# Nanobody variants against a SUI1 domain-containing protein

The target is a SUI1 domain-containing protein from Mesangiospermae.

Target sequence: MSDLDVQTPTAFDPFADANAEDSGAGAKEYVHIRTQQRNGRKSLTTVQGLKKEFSYNKILKDLKKEFCCNGTVVQDLELGQVIQLQGDQRKNVSTFLVQAGIVKKENIKIHGF

Starting nanobody, numbered sequentially along the chain: QLQLVESGGGLVQPGGSLRLSCAASGFTFSNYWMAWVRQPHGKGLEYIATISPKHRMTYYSDSVKGRFTISRDNAKNTLYLQMNSLKPEDTAMYYCARLHEEETSEYAYKGQGTQVTVSS

Folding the sequences together gives this model.
């Protein structure tokens, strides 16, 4: 009998599991990534719907460093915290959030013209 | 080819500390986000910490924030988890995980795990 169990890695979905048992709520939360073009000037990218357990300011800081862009966190009374980034960062943010394990790819909705 | 081998688990008293290691091979370790996940007996997997390949950006679940520290050594292809102030609720099988490939799969890959038991 071996006390060490070295085997081929198993594929899994890191977001499928929760420490809470199924409560029956079932609501699937989406992260919405949008762009806005202001008077033919630079685009603005917004990110809405990240889980509240994440620090939006920390995520913003990391995004700014990774993509060398300006940004801010805005507190909206109805939408909660929203990350705003200069430029069209839709693909960059989507890729970062998925690779960092912050959001499942299927839970991201990308909007914009 | 891809291998993730966790080690460093064991039995520890509440308030104690453990350091987990994960030896990685079969892929370019420095290109991937890595994570620790855990599974308490009879429960689903719990996501606890992630670390970036390039900039050592880290993210933690609320249950371990301030007590656990994820780190990596890209020269040794090794991922670490320093666990301090351990509680009975930290008892679980701990897995090292390689997170998604860029532009490909939603799958992550984990090893076989190392058991951590926090009990007096």
């Amino acid at each position: 009998m071996s006390d060490l169990d070295v085997q081929t890695p198993t594929a899994f979905d890191p977001f499928a599991d929760a420490n809470a048992e199924d409560s029956g709520a079932g609501a699937k939360e989406y992260v919405h990534i949008r762009t806005q073009q202001r008077n033919g000037r630079k685009s603005l990218t917004t990110v809405q719907g990240l889980k509240k357990e994440f620090s939006y300011n920390k995520i913003l800081k990391d995004l700014k460093k990774e993509f060398c862009c300006n940004g801010t966190v805005v507190q909206d009374l109805e939408l909660g915290q929203v990350i705003q980034l200069q430029g069209d960062q839709r693909k960059n943010v989507s890729t970062f959030l998925v690779q960092a394990g912050i959001v499942k790819k299927e839970n991201i909705k990308i909007h914009g013209f | 080819q891809l291998q993730l081998v966790e080690s460093g688990g064991g039995l520890v008293q509440p308030g104690g500390s453990l350091r987990l290691s994960c030896a990685a091979s079969g892929f370019t370790f420095s290109n991937y986000w890595m994570a620790w996940v855990r599974q308490p007996h009879g429960k689903g997997l719990e996501y606890i910490a992630t670390i970036s390949p390039k900039h050592r950006m880290t993210y933690y679940s609320d249950s371990v924030k301030g007590r656990f520290t994820i780190s990596r050594d890209n020269a040794k292809n090794t991922l670490y988890l320093q666990m301090n102030s351990l509680k009975p609720e930290d008892t679980a099988m701990y897995y090292c995980a390689r997170l998604h490939e860029e532009e490909t799969s939603e799958y992550a890959y984990k090893g076989q795990g190392t058991q951590v038991t926090v009990s007096s």

All structures and binding effects here are computed predictions, not measurements.

1. The binder is altered by W33Y+E106V, and its predicted grip on the target loosens. In the starting design, Trp33 in the first binding loop (CDR1) rests against the target's Phe96, Gln99 and Ala100, while Glu106 in the third (CDR3) has no steady partner. The mutant cannot be placed on the target with confidence. Tyrosine's smaller ring may cover that patch less well, though neither mutation is tested alone. The starting design remains the baseline.

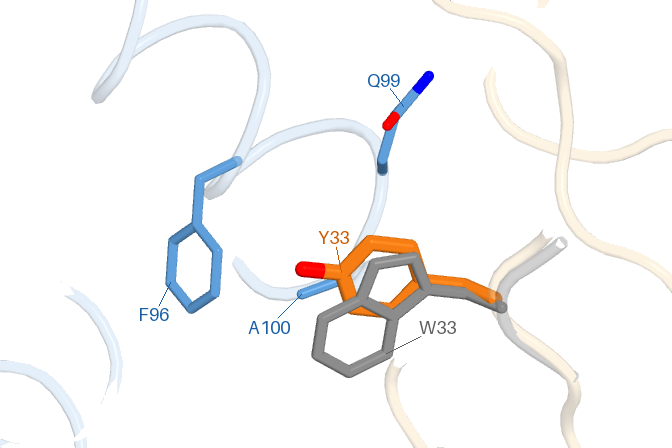
W33Y beside target Phe96, Gln99 and Ala100, with the old side chain in gray, the new one in orange and target residues in blue. In every panel, a dashed line is a polar contact in that particular model; only those that persist from model to model count as bonds in the text.

2. When it comes to T104G+E106V, predicted binding gets far better. Neither CDR3 position had a steady contact before. Now Val106 nestles against the target's Pro14, Phe15, Val98 and Gln99, and Gly104 grazes target Val98 and Lys105. This largely nonpolar patch plausibly suits valine better than charged glutamate, and glycine may help the loop settle there. Elsewhere, binder Thr50, His55 and Leu99 gain contacts with target Phe15, Lys65 and Pro14 respectively, while binder Leu2 and Ala97 let go of target Pro9 and Phe12. Both mutations enter the baseline.

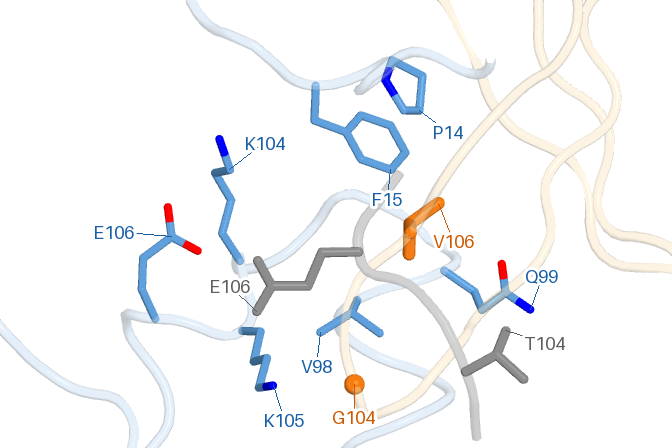
T104G+E106V with target residues including Pro14, Phe15, Val98, Gln99 and Lys105.

3. Swapped into the new baseline, M57F+S105Y severely impairs modelled binding. Met57, in the binder's second loop (CDR2), lies against the target's Asp62, Lys65, Glu66 and Phe96, and Ser105 in CDR3 just brushes target Lys105. Both mutations bring in rigid aromatic rings that could be hard to accommodate, but with no reliable model of the complex, this pair alone cannot show which is responsible. The baseline stands.

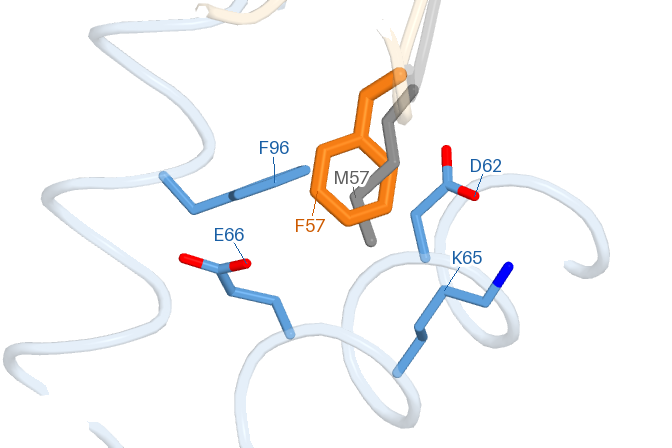
M57F beside target Asp62, Lys65, Glu66 and Phe96.

4. If H55E+M57F goes ahead, the baseline is expected to be the better binder by far. His55 in CDR2 normally leans on the target's Lys65, which binder Met57 also touches. Glutamate might seem a natural partner for lysine, but the same target helix carries Asp62 and Glu66, which could repel it. No dependable binding arrangement emerges to check that idea, and the pair is dropped.

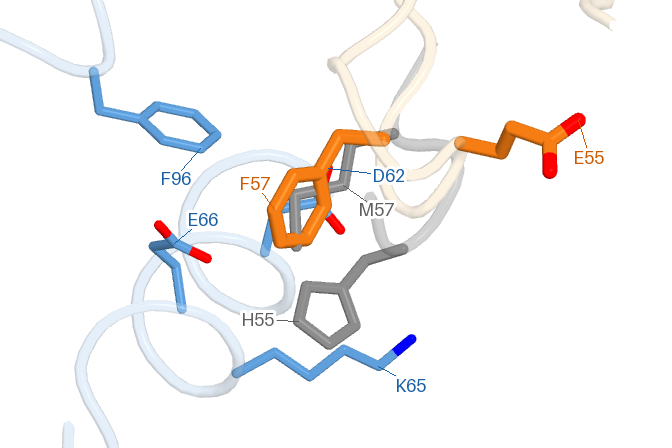
H55E+M57F with target Asp62, Lys65, Glu66 and Phe96.

5. The binder takes on H55A+S105E, and its computed hold becomes much weaker. Alanine removes the CDR2 ring that meets target Lys65, while glutamate puts a longer, charged side chain where the binder's serine skims target Lys105. Any attraction to that lysine is apparently too little to rescue the pair, whose position on the target is uncertain. Neither mutation is kept.

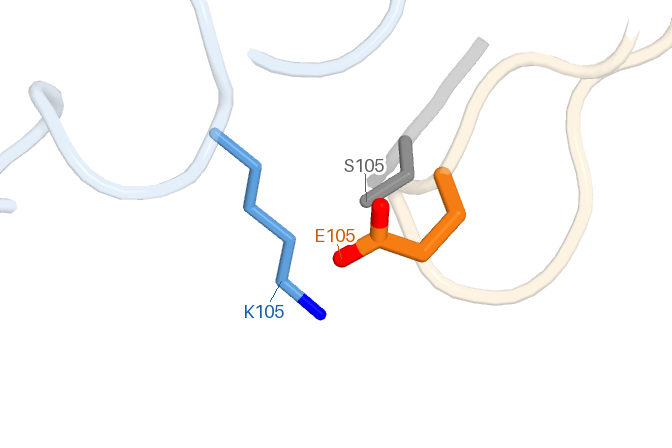
The binder's S105E mutation next to the target's Lys105.

6. With T50M+V106Y, predicted binding gets far worse. Binder Thr50, at the start of CDR2, touches target Phe15 and Ala100 and hydrogen-bonds to the backbone of the latter. Methionine lacks the hydroxyl for that bond. Tyrosine, meanwhile, may be too large for valine's place among target Pro14, Phe15, Val98 and Gln99. Either could explain why no convincing complex forms in the model, and the baseline is unchanged.

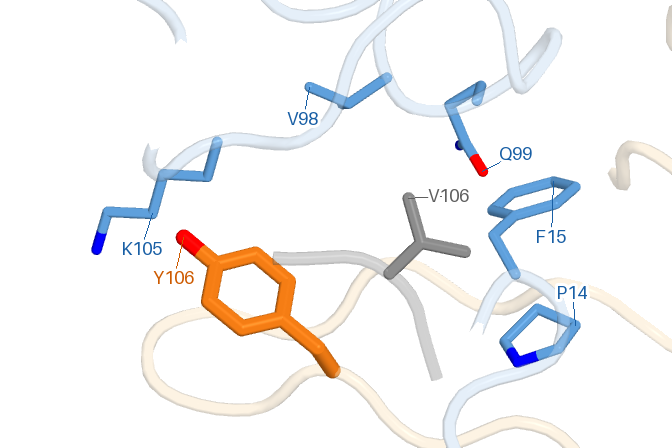
V106Y overlaid on the baseline pose, with target Pro14, Phe15, Val98 and Gln99.

7. Introduced at the far end of CDR2, T58Q+Y59T sharply reduces predicted affinity. The binder's Tyr59 spans target Lys58, Ile59, Phe96, Ala100 and Ile102 and hydrogen-bonds to target Asp62, a reach that threonine cannot match. Binder Thr58 bonds to target Lys58 through its backbone, which glutamine could in principle still do. The lost ring is thus the likelier cause, although the mutant's own contacts are unresolved. Both original residues stay.

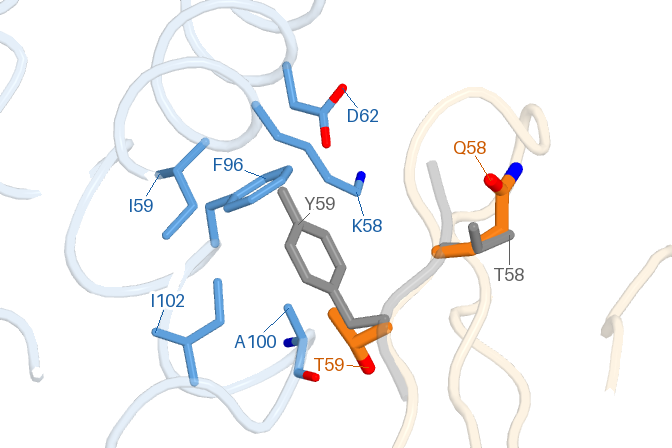
T58Q+Y59T overlaid on the baseline pose, with target Lys58, Ile59, Asp62, Phe96, Ala100 and Ile102.

8. If W33R+Y59F is made, the baseline is predicted to bind far better than the result. Arginine puts a flexible, charged chain where the binder's tryptophan lies against target Phe96, Gln99 and Ala100. Phenylalanine keeps the ring of binder Tyr59 but loses the hydroxyl that bonds to target Asp62. The mutant has no trustworthy placement, and the two possible costs cannot be separated. It is set aside.

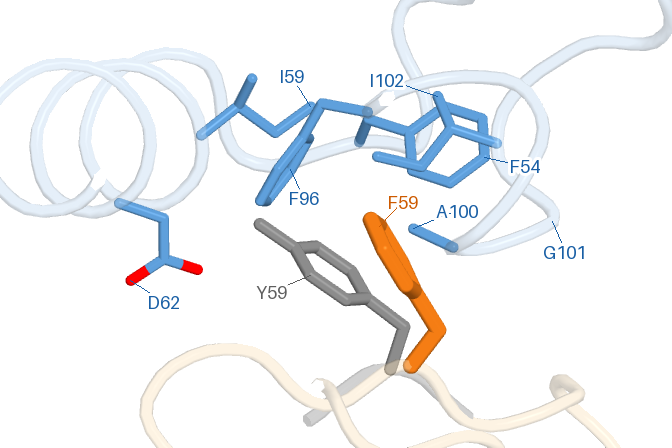
Y59F overlaid on the baseline pose, with target residues including Ile59, Asp62, Phe96 and Ile102.

9. CDR3 is altered by E103Y+S105G, and the modelled grip slackens greatly. In the baseline, the backbone of binder Glu103 hydrogen-bonds to target Lys105, which binder Ser105 touches only lightly. Those contacts do not readily explain so large a loss, and the new ones are uncertain. Removing a negative charge near the lysine or making the loop floppier might contribute. The baseline carries on.

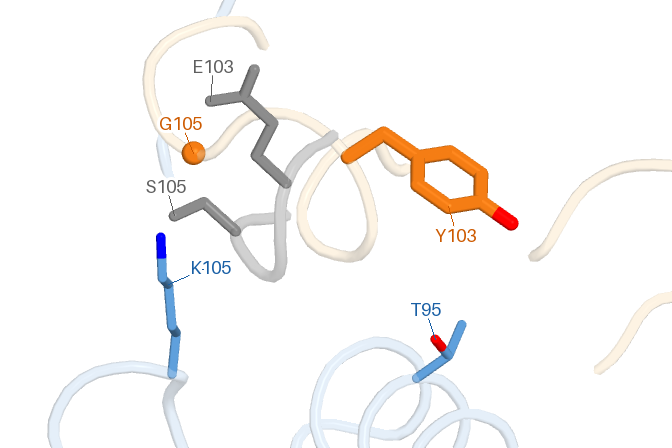
E103Y+S105G overlaid on the baseline pose, with target Thr95 and Lys105.

10. As for E103D+V106A, computed binding gets much worse. Binder Asp103 preserves the backbone bond to target Lys105. Ala106, however, gives up valine's contacts with target Pro14, Phe15, Val98 and Gln99 and merely grazes target Asp13. Binder Thr50 also parts from target Phe15, and binder Glu101 from target Thr95. This suggests that alanine is too small for the patch, though the shorter acid may share the blame. Neither is retained.

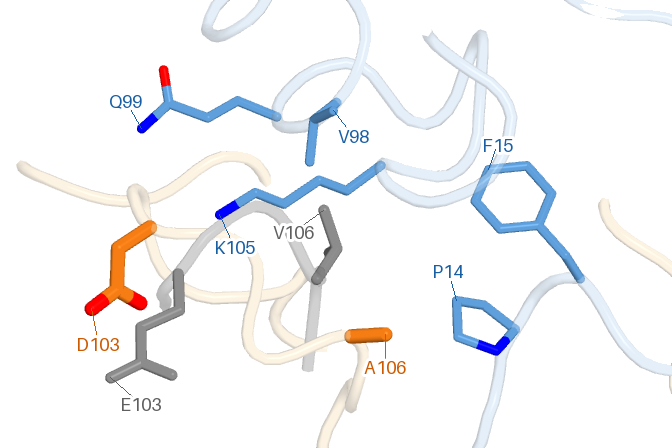
E103D+V106A with target Pro14, Phe15, Val98, Gln99 and Lys105.

11. Placed in the baseline, T50R+G104R badly impairs predicted binding. Two small binder residues become long and positively charged. Arginine may not fit where Thr50 meets target Phe15 and Ala100, and in place of Gly104 it could restrict the loop or repel target Lys105. These remain inferences, since the mutant finds no clear seat on the target. The baseline is kept.

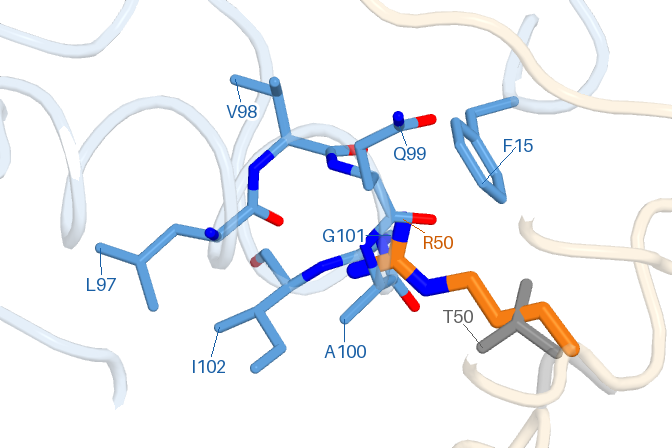
T50R overlaid on the baseline pose, with target residues including Phe15, Gln99, Ala100 and Gly101.

12. Should H55E+M57N go ahead, the baseline will keep a wide lead in predicted affinity. Asparagine is shorter and more polar than methionine, so it may sit poorly against target Phe96 and the carbon portions of target Asp62, Lys65 and Glu66. Glutamate again replaces the binder histidine beside that lysine, bringing a negative charge near two acids. The bound arrangement is unclear, and the pair is discarded.

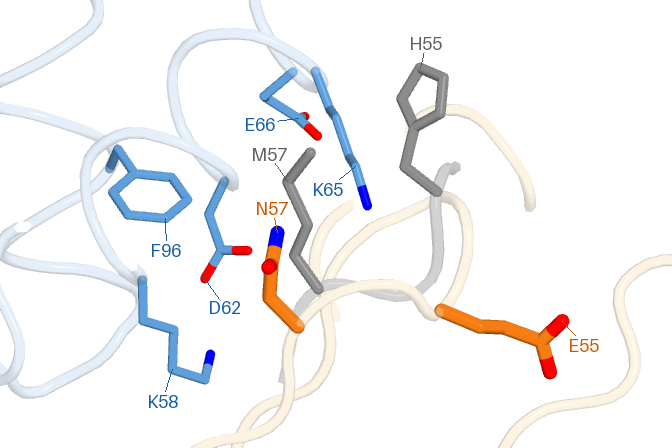
H55E+M57N with target Lys58, Asp62, Lys65, Glu66 and Phe96.

13. The binder is changed by G104D+V106I, and its expected grip is greatly loosened. Ile106 still meets target Val98 and Gln99 but loses valine's contacts with Pro14 and Phe15. Asp104 only brushes target Lys105, and binder Glu103 loses its backbone bond to that lysine. New hydrogen bonds from binder Trp33 to target Gln99 and from binder Tyr47 to the target's Ala100 backbone do not compensate, nor does Tyr47 touching target Gly101. Either mutation may have shifted CDR3, and neither is carried forward.

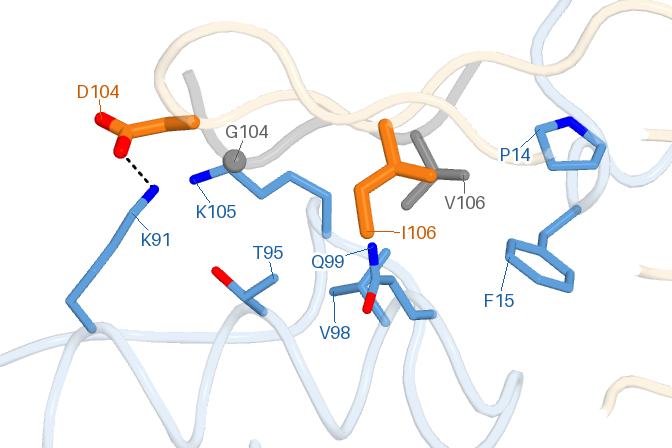
G104D+V106I with target residues including Pro14, Phe15, Val98, Gln99 and Lys105.

14. In the case of T50A+H55T, modelled binding falls steeply. Alanine cannot make binder Thr50's hydrogen bond to the target's Ala100 backbone, and it offers less surface to target Phe15. Threonine may be too short to reach target Lys65 as binder His55 does. Both CDR2 mutations plausibly remove useful contact, but no reliable complex is available to confirm it. The baseline holds.

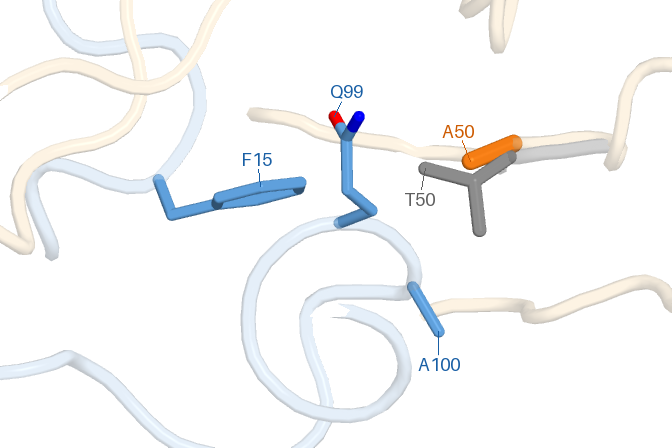
T50A overlaid on the baseline pose, with target Phe15, Gln99 and Ala100.

15. Swapping in Y59L+Y107L greatly weakens predicted binding. Leucine is hydrophobic, but it has neither the flat ring that binder Tyr59 sets among target Lys58, Ile59, Phe96, Ala100 and Ile102 nor a hydroxyl for target Asp62. In CDR3, Tyr107 rests only on target Ala11. Position 59 seems to have more to lose, although the mutant cannot be positioned with any certainty. Both tyrosines stay.

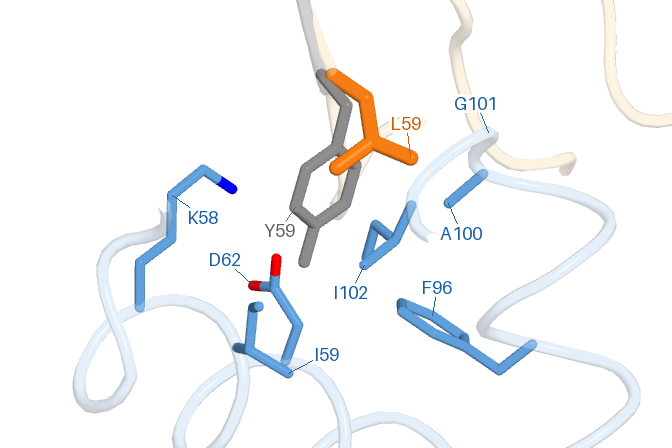
Y59L overlaid on the baseline pose, with target residues including Lys58, Asp62, Phe96 and Ile102.

16. If R56G+M57F goes ahead, the baseline is predicted to be outperformed. Binder Phe57 keeps methionine's partners, target Asp62, Lys65, Glu66 and Phe96, and binder His55 gains a contact with target Glu66. Position 56 has no steady partner as either arginine or glycine. The ring may cover the surface better, glycine may let CDR2 adjust, or both. The losses in mutants 3 and 4 could therefore reflect S105Y and H55E, or a need for Gly56 beside the ring. Both mutations are kept.

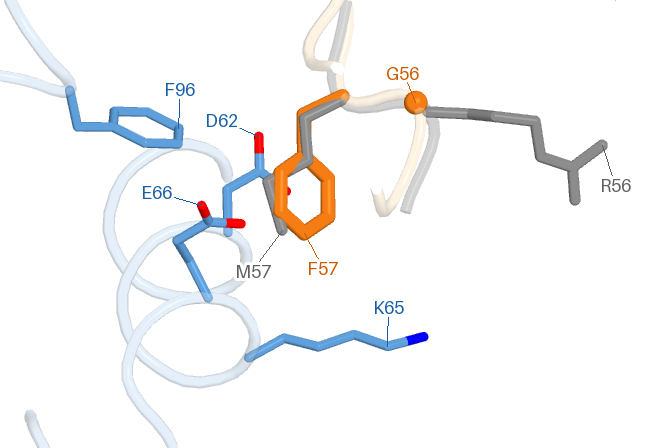
R56G+M57F with target Asp62, Lys65, Glu66 and Phe96.

The best design overall is mutant 16, which carries R56G+M57F+T104G+E106V. It is predicted to bind far better than the starting nanobody, with a confidently modelled interface.

Final sequence: QLQLVESGGGLVQPGGSLRLSCAASGFTFSNYWMAWVRQPHGKGLEYIATISPKHGFTYYSDSVKGRFTISRDNAKNTLYLQMNSLKPEDTAMYYCARLHEEEGSVYAYKGQGTQVTVSS

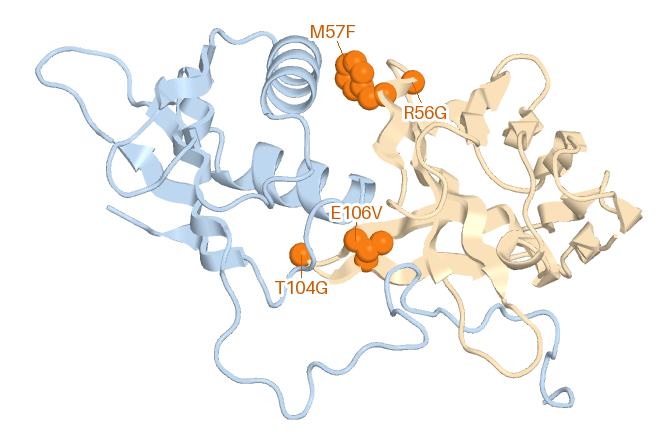
The final complex, with the target in pale blue, the binder in pale orange and side chains that differ from the start as orange spheres.

The predictions favor a binder that engages both the target's helices and its N-terminal loop. In CDR3, they prefer a compact hydrophobic residue at 106, where valine bridges target Pro14, Phe15 and Val98, together with glycine at 104. Binder Tyr107, Ala108 and Tyr109 run along the target loop, with Ala108 bonding backbone to backbone with target Phe12. Binder Val37, Leu45 and Lys110 also gather around that phenylalanine, though no mutant tests them.

Against the helices, the favored side chains are mostly aromatic. Binder Trp33, Phe57 (paired with Gly56) and Tyr59 all meet target Phe96, while binder His55 lies against target Lys65 and Glu66. Hydroxyls at binder Thr50 and Tyr59 supply hydrogen bonds to the target's Ala100 backbone and Asp62, respectively.

The predictions disfavor mutants that replace binder Trp33, Thr50, His55 or Tyr59, resize Val106, put a charge at 104, or exchange Glu103 or Ser105. Adding an acid simply because a target lysine is close brings no predicted gain in any pair tried. Every mutation comes with a partner, so these preferences are firmer for the combinations than for any single residue.